# Reading a nanobody interface with Cas2, swap by swap

## The starting design and how it sits

The starting design is a 120-residue nanobody (VHH) set against the helices and strands of the CRISPR-associated endoribonuclease Cas2.

Target: MYDEHYTRLNQYRSLWILVFFDLPTETRKERKIASEFRKKLLDDGFSMFQFSIYIRFCASRENAEVHTKRIRNSLPEHGKIGVMQITDKQFGMMELFYGKKPVETDKPSQQLELF

Starting nanobody: EVQLVESGGRLVRTGGSLRLSCAASGLPSNTGSSSWFRQAPGKEREVVADISSRDGIAWHADFVKGRFTISRDNAKNTVYLQMNSLKPEDTAVYYCARQATVGGVVRLHWGQGTQVTVSS

In silico complex, binder last:
């Protein structure tokens, strides 16, 4: 029998919340609503991962539920919005590309050597 | 280079107070979130508190609520943990973590930790 709390590992306790959305932007009112939703995410500690995808680290399931609840309480009336949580391990396994080139994570000192 | 440096950990008596600091360099000061964690020997790392950098809204774990307060000073790029009414079970290495975008990549950045020891 599967026991949900038995199999949890420490490296899987930390989570990232991902918010994906497609909001209407045909009218000025709609564009303002979309802009305000993005601002609410930024104010709550999310970072833009890419356009219309925002992400936030949460150190525990309890912390993640607090932030997920804040999102649920501030949803726009219209549009498609997805919210999911992934473990920090899953996030670290993510492959990023610019076109077909893999994105290497540059250390801050490498950014300082741009000339 | 990105660096987070914790300081302020030391030996204190039960009932005492400490203020921990986490100074960041190489990261923007008013984006993402900051967190404090702790880990005692032989135990799992656990979250203590979280703060959203832009609006300053804080969350504290139930086991520290009323005793610990997270805060930040964006001008100094520093996050604090004020620890009051300390108990022996608060003995741990305390780590700060900062969510930030560096080089177009969103990452969690960690400090090296600072030891807090609370004696009976």
């Amino acid at each position: 029998m599967y026991d949900e709390h038995y199999t949890r590992l420490n490296q899987y306790r930390s989570l990232w919340i991902l918010v994906f959305f497609d909001l209407p932007t045909e009218t000025r009112k709609e564009r303002k609503i979309a802009s305000e939703f993005r601002k609410k995410l930024l104010d709550d500690g999310f970072s833009m991962f890419q356009f219309s995808i925002y992400i936030r680290f949460c150190a525990s399931r309890e912390n993640a539920e607090v932030h997920t609840k804040r999102i649920r309480n501030s949803l726009p009336e219209h549009g498609k919005i997805g919210v999911m949580q992934i473990t920090d391990k899953q996030f670290g396994m993510m492959e990023l590309f610019y076109g077909k080139k893999p994105v290497e994570t540059d250390k801050p000192s490498q950014q300082l050597e741009l000339f | 280079e990105v660096q987070l440096v914790e300081s302020g950990g030391r030996l204190v008596r039960t009932g005492g107070s400490l203020r921990l600091s986490c100074a960041a360099s190489g990261l923007p000061s008013n984006t993402g979130s900051s967190s404090w964690f702790r880990q005692a020997p032989g135990k799992e790392r656990e979250v203590v508190a979280d703060i959203s950098s832009r609006d300053g809204i804080a969350w504290h774990a139930d086991f520290v609520k009323g005793r610990f307060t997270i805060s930040r000073d964006n001008a100094k790029n520093t996050v604090y943990l004020q620890m009051n009414s300390l108990k022996p079970e608060d003995t741990a290495v305390y780590y700060c973590a900062r969510q930030a975008t560096v080089g177009g990549v969103v990452r969690l950045h960690w400090g090296q930790g600072t030891q807090v020891t609370v004696s009976s």

Every structure and binding effect here is inferred by computation, and none is measured. Numbering is sequential along each chain rather than by an antibody scheme.

The nanobody's CDR2 meets a charged patch, where its Asp50 forms a salt bridge with target Arg56 and its Arg54 forms one with target Asp43. In CDR3, Gln99 hydrogen-bonds to the target backbone, while Val106 and Leu108 lie against a largely hydrophobic surface that includes target Trp16, Ile55 and Phe57. Framework residues Phe37 and Val47 both touch target Ala59.

Each design is compared with the baseline, the best design so far, beginning with this one.

## CDR2 and the edges of CDR3

Together, S52A and V105I are predicted to improve binding. In CDR2, Ser52 hydrogen-bonds to target Arg56 and the backbone of target Asp44; alanine gives up both bonds but still rests on Asp44. In CDR3, Val105 only grazes target Val103, whereas the longer isoleucine packs against it. The pose shifts, and binder Arg107 gains a salt bridge with target Asp106. Better hydrophobic contact may outweigh the lost bonds, though neither swap can be credited alone. Both enter the baseline.

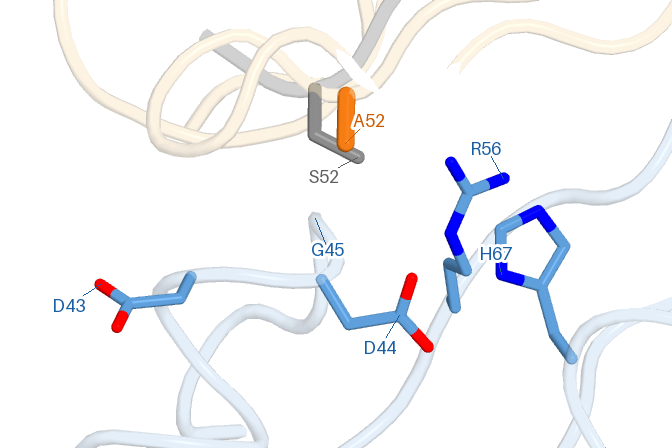
S52A among target Asp43, Asp44 and Arg56, with the old side chain in gray, the new one in orange and target residues in blue. Only one of the repeated predictions is pictured each time, with dashes for its possible hydrogen bonds; a bond that most other predictions lack is treated as absent in the text.

The design carrying R54F and L108M is expected to be far looser than the baseline. Phenylalanine cannot replace the salt bridge from binder Arg54 to target Asp43, and methionine puts a more flexible chain where leucine meets target Phe57. No reliable pose emerges, so the new contacts are unknown, and both swaps are dropped.

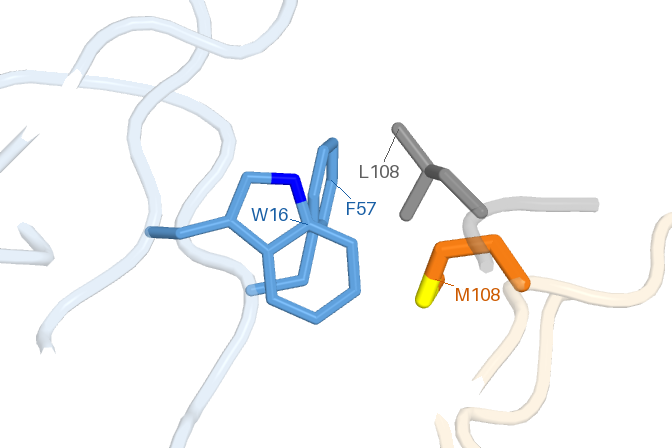
L108M beside target Trp16 and Phe57.

After S53L and I57S, both in CDR2, the predicted affinity is higher. Binder position 53 has no lasting target contact with either side chain. Binder Ile57 leans on target Arg70, while the smaller serine only brushes that residue and target Asp44. Nearby, binder Asp55 loses a backbone hydrogen bond to target Asp43 but also escapes the like charge of Asp44. Less repulsion could explain the gain, and the pair is carried forward.

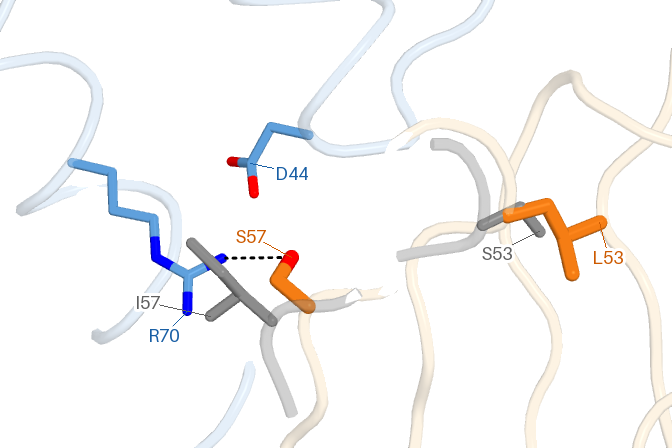
I57S and S53L, with target Asp44 and Arg70.

With R54W, the modelled binder appears to hold the target much less tightly. Arginine touches target Leu42 and pairs its charge with target Asp43. Tryptophan still contacts Asp43 and hydrogen-bonds to it, but offers no charge and misses Leu42. Binder Asp55 also loses touch with Asp43, and binder Arg107 loses a hydrogen bond to the backbone of target Glu104. A neutral hydrogen bond seems a poor substitute for this salt bridge, and arginine stays.

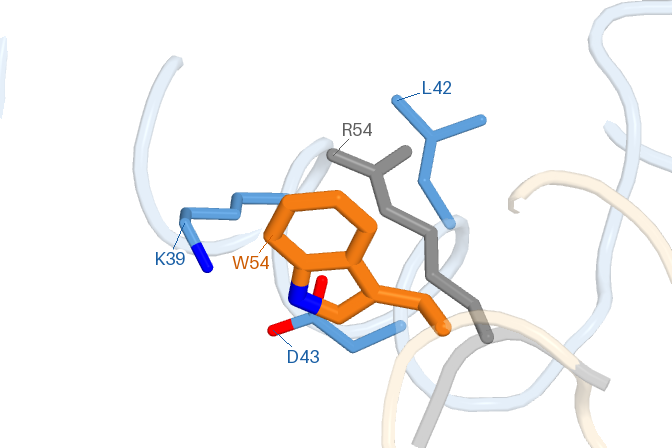
R54W near target Lys39, Leu42 and Asp43.

## CDR3 on the target's strands

V106S is predicted to impair binding severely. The binder's valine nestles among target Trp16, Ser47 and Ile55. Serine trades that packing for a hydrogen bond to the backbone of target Gly45, and the nanobody adopts a different pose. This suggests that a nonpolar side chain here helps seat the loop, and the baseline keeps valine.

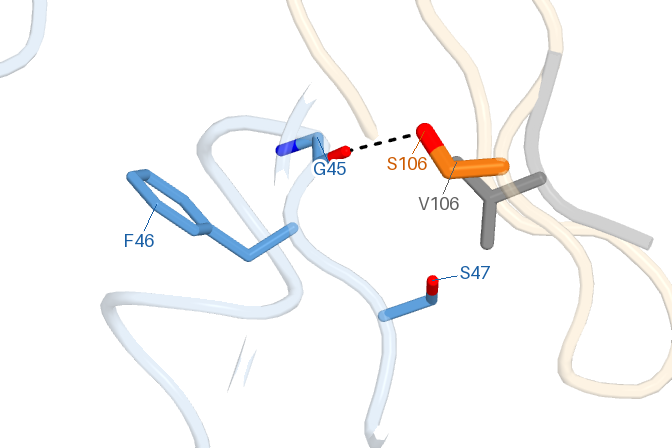
V106S with target Gly45, Phe46 and Ser47, the old binder laid onto the new pose.

Combining A52T with Q99E is expected to leave the binder far looser than the baseline. Binder Gln99 packs against target Trp16, Arg56 and Phe57, and hydrogen-bonds to target Ser47 and the backbone of Gly45, Ile55 and Phe57. Glutamate has a similar shape, but its charged side chain cannot donate hydrogen bonds. Threonine meanwhile adds a branch where alanine meets target Asp44. Either could be costly; the design has no dependable pose to inspect and is set aside.

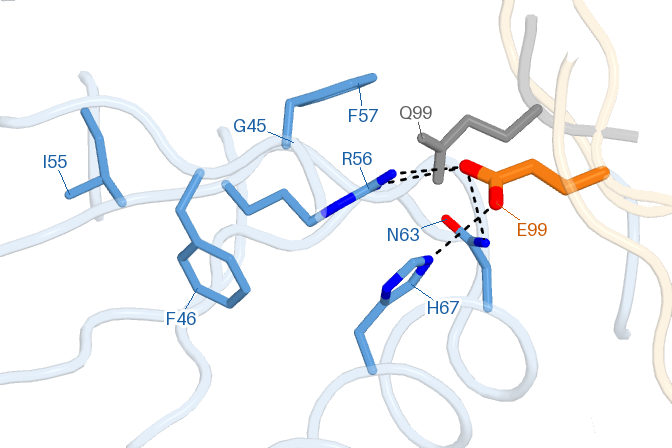
Q99E among target Gly45, Ile55, Arg56 and Phe57.

After S35R and L108W, the computed affinity is much lower. Ser35 in CDR1 skims target Phe57, the ring that binder Leu108 rests on. Two much larger side chains might crowd this spot, but the complex cannot be placed with confidence, so that remains a guess. Neither is kept.

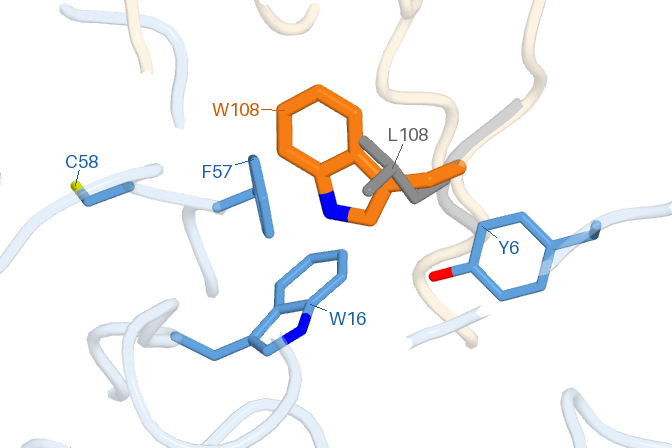
L108W near target Tyr6, Trp16 and Phe57, the variant laid onto the earlier design's pose.

With I105T and L108H, the binder is predicted to grip far less tightly. Both swaps make hydrophobic CDR3 contacts more polar, the first at target Val103 and the second at target Phe57. Polar groups cost more to remove from water, a plausible reason for the loss, although no trustworthy pose is available to support it. The baseline stands.

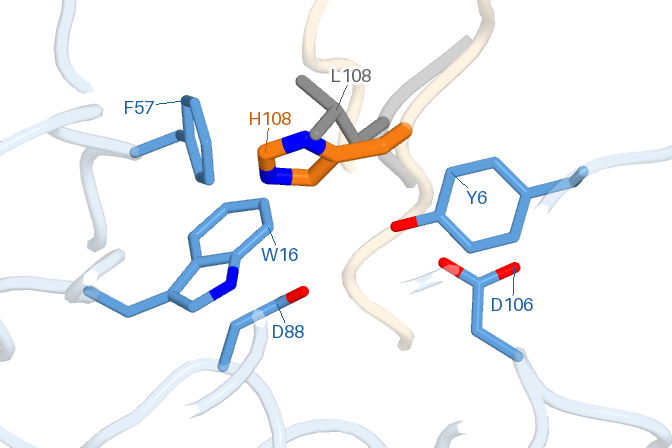
L108H near target Trp16, Phe57 and Asp88, overlaid on the earlier design's pose.

Pairing A52S with L108N is predicted to weaken binding greatly. The restored serine keeps alanine's contact with target Asp44 and adds a hydrogen bond to the backbone of target Asp43. Asparagine touches target Trp16 as well as Phe57, and binder Trp59 and Trp110 gain contacts too. These additions do not explain the loss, though an amide may suit the aromatic surface poorly. Both swaps are discarded.

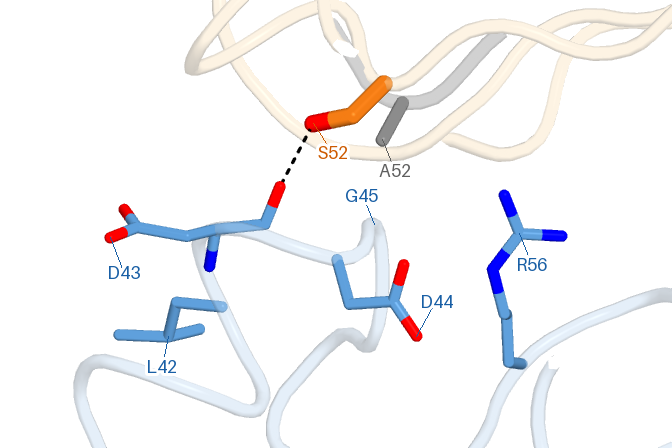
A52S beside target Asp43, Asp44 and Arg56.

## The acidic patch and the rim

The D55S design is computed to be tighter than the baseline. Aspartate at this CDR2 position lies against target Asp43, placing one acid beside another. Serine keeps the contact, removes the charge and adds a hydrogen bond to that residue's backbone. A small, neutral, polar group seems well suited to this acidic patch, and Ser55 joins the baseline.

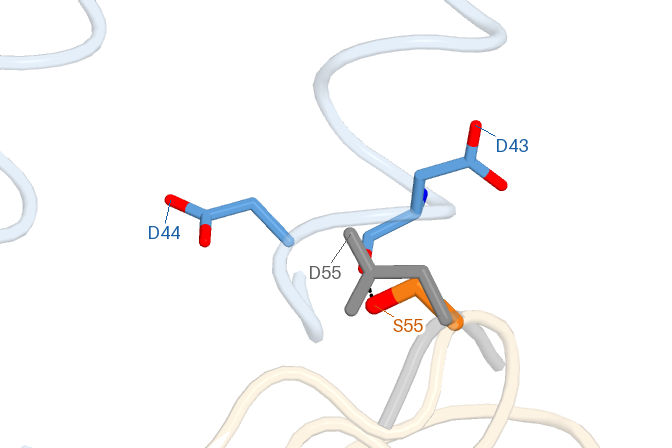
D55S next to target Asp43 and Asp44.

After S29A and R107G, the expected affinity is about the same. Position 29 in CDR1 makes no steady target contact before or after. In the current baseline, binder Arg107 only skims target Trp16, Glu104 and Asp106, and glycine retains a faint touch on Trp16. There seems to be little to lose at either position, and the baseline is unchanged.

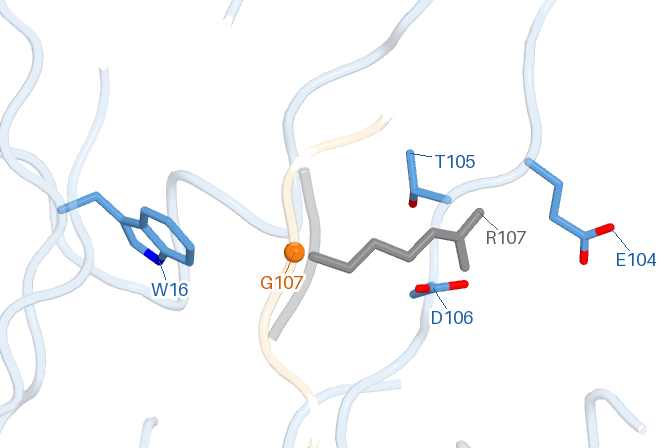
R107G with target Trp16, Glu104 and Asp106.

With G32Y and T101A, the modelled binding appears much weaker. Gly32 in CDR1 sits lightly by target Gly45, Phe46 and Ser47, and tyrosine presses on Ser47. In CDR3, alanine loses threonine's slight contact with that same serine. Binder Val106 also comes away from it, and binder Gln99 loses its bond to the Gly45 backbone. The new ring may be displacing useful neighbors, though its effect is not isolated. Neither swap is adopted.

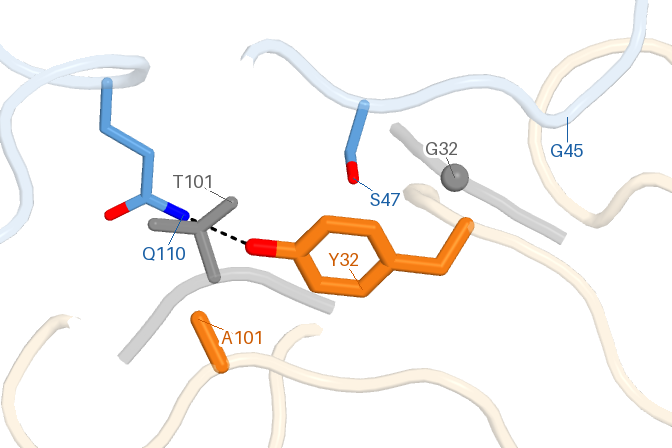
G32Y and T101A around target Gly45, Ser47 and Gln110.

## The aromatic surface and the charged contacts of CDR2

L108E is predicted to impair binding sharply. Leucine rests on target Phe57; glutamate reaches both that ring and target Trp16, but brings its negative charge close to target Asp88. Repulsion and the cost of burying a charge could both contribute. New hydrogen bonds from binder Asp50 to target Asn63 and His67 apparently fail to compensate, and leucine remains.

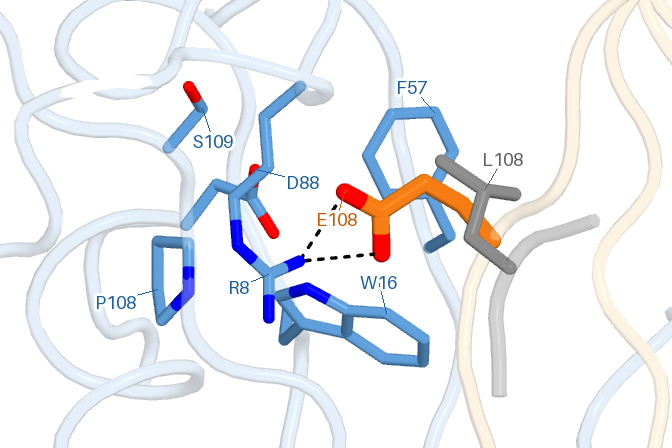
L108E among target Trp16, Phe57 and Asp88.

The design with I51R and S55K is expected to be looser than the baseline. Binder position 51 hardly reaches target Arg56 as either isoleucine or arginine. Lysine still touches target Asp43, but loses serine's backbone hydrogen bond and approaches the positive target Lys39. Those costs may exceed the value of a new hydrogen bond from binder Ser57 to target Arg70. The pair is dropped.

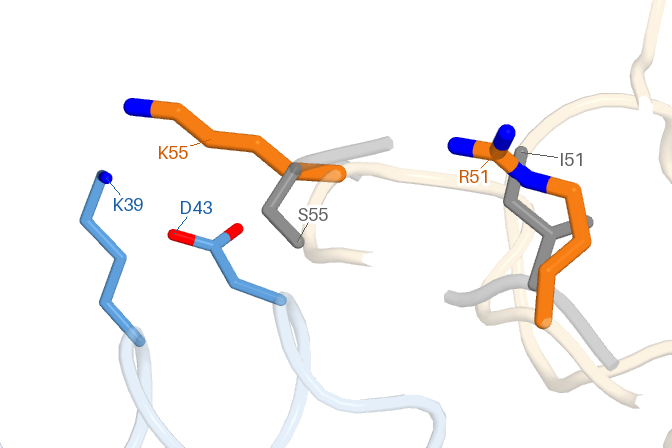
S55K and I51R, with target Lys39 and Asp43.

After R107L and L108F, the predicted affinity falls steeply. Binder position 107 loses its faint contacts, while phenylalanine spans target Trp16 and Phe57. The pose shifts, adding contacts with target Leu9 and Phe49 but breaking the bonds from binder Gln99 to the backbone of target Gly45 and Ile55. Binder Arg54 also stops packing against target Asp43. The extra contact seems to come at the expense of more valuable interactions, and the baseline holds.

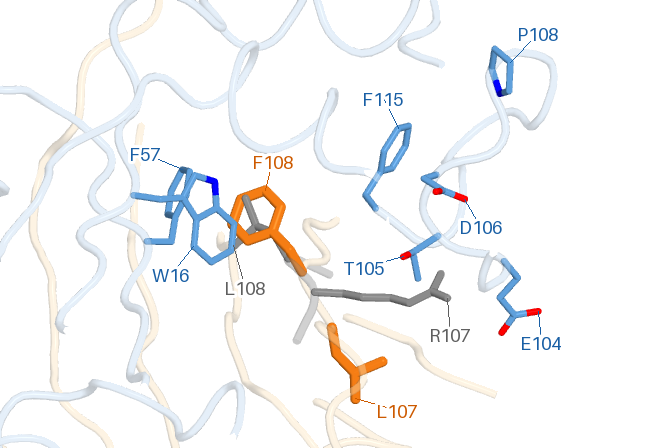
L108F and R107L near target Trp16, Phe57, Glu104 and Asp106.

With A52Y and S55D, the binder is expected to attach far less tightly. Tyrosine hydrogen-bonds to target Asp44, where alanine simply packs, and extends to target His67 and Arg70. Aspartate exchanges serine's bond to target Asp43 for a salt bridge with Arg70. As the pose shifts, binder Asp50 and Glu44 lose their salt bridges to target Arg56 and Arg13, respectively. Accommodating the ring may be what moves the nanobody. Neither swap is retained.

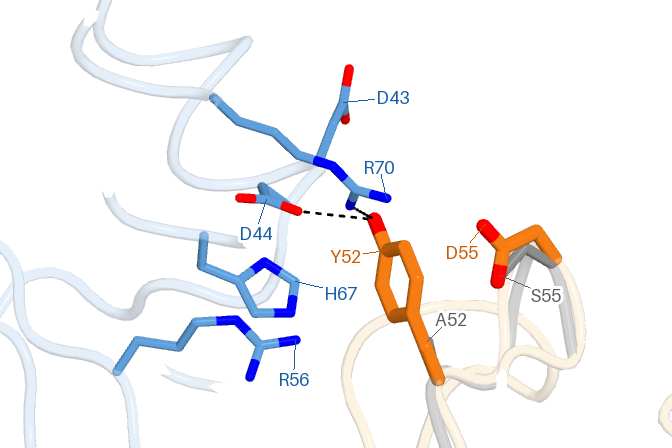
A52Y and S55D with target Asp43, Asp44, His67 and Arg70, the old binder laid onto the new pose.

R54V together with L108F is predicted to reduce binding by a wide margin. Valine still touches target Asp43, but loses arginine's salt bridge and its contact with target Leu42. Phenylalanine stays on target Phe57, adding contact with target Pro108 and a backbone hydrogen bond to target Asp106. The missing charge fits the other results at binder position 54, although the larger ring may share the blame. Both swaps are left out.

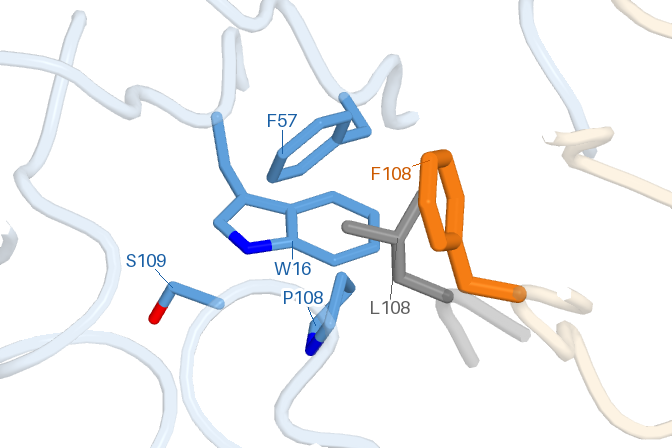
L108F beside target Trp16, Phe57 and Pro108.

## The whole interface

The best design carries S52A, S53L, D55S, I57S and V105I. It is predicted to bind far better than the start, and its interface is modelled with confidence.

Final nanobody: EVQLVESGGRLVRTGGSLRLSCAASGLPSNTGSSSWFRQAPGKEREVVADIALRSGSAWHADFVKGRFTISRDNAKNTVYLQMNSLKPEDTAVYYCARQATVGGIVRLHWGQGTQVTVSS

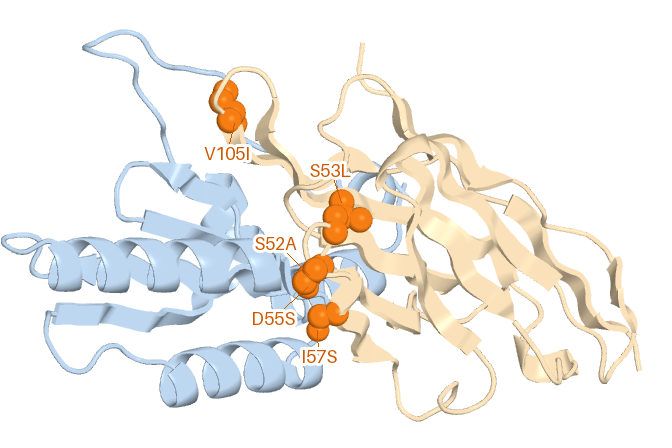
The final complex, with the target in pale blue, the binder in pale orange and side chains that differ from the start as orange spheres.

On the target's strands, the predictions favor keeping binder Gln99 for its hydrogen bonds to the backbone, with medium-sized aliphatic side chains nearby: Val106 against target Trp16 and Ile55, and Leu108 against target Phe57. Every design replacing Leu108 fares much worse, although only glutamate is tested alone. Framework Phe37 and Val47 extend this packing but are never varied.

In CDR2, they favor Arg54 opposite target Asp43, a small residue such as alanine at position 52 and neutral serine at position 55. The preferred pose also preserves the salt bridges from binder Asp50 and Glu44 to target Arg56 and Arg13.

The predictions argue against polar replacements at binder positions 106 and 108, a neutral residue at 54 and a negative charge at 55. Paired swaps also suggest avoiding lysine at 55 and bulk at 32, 35 and 52, and being wary of any new contact that disturbs Gln99 or the salt bridges.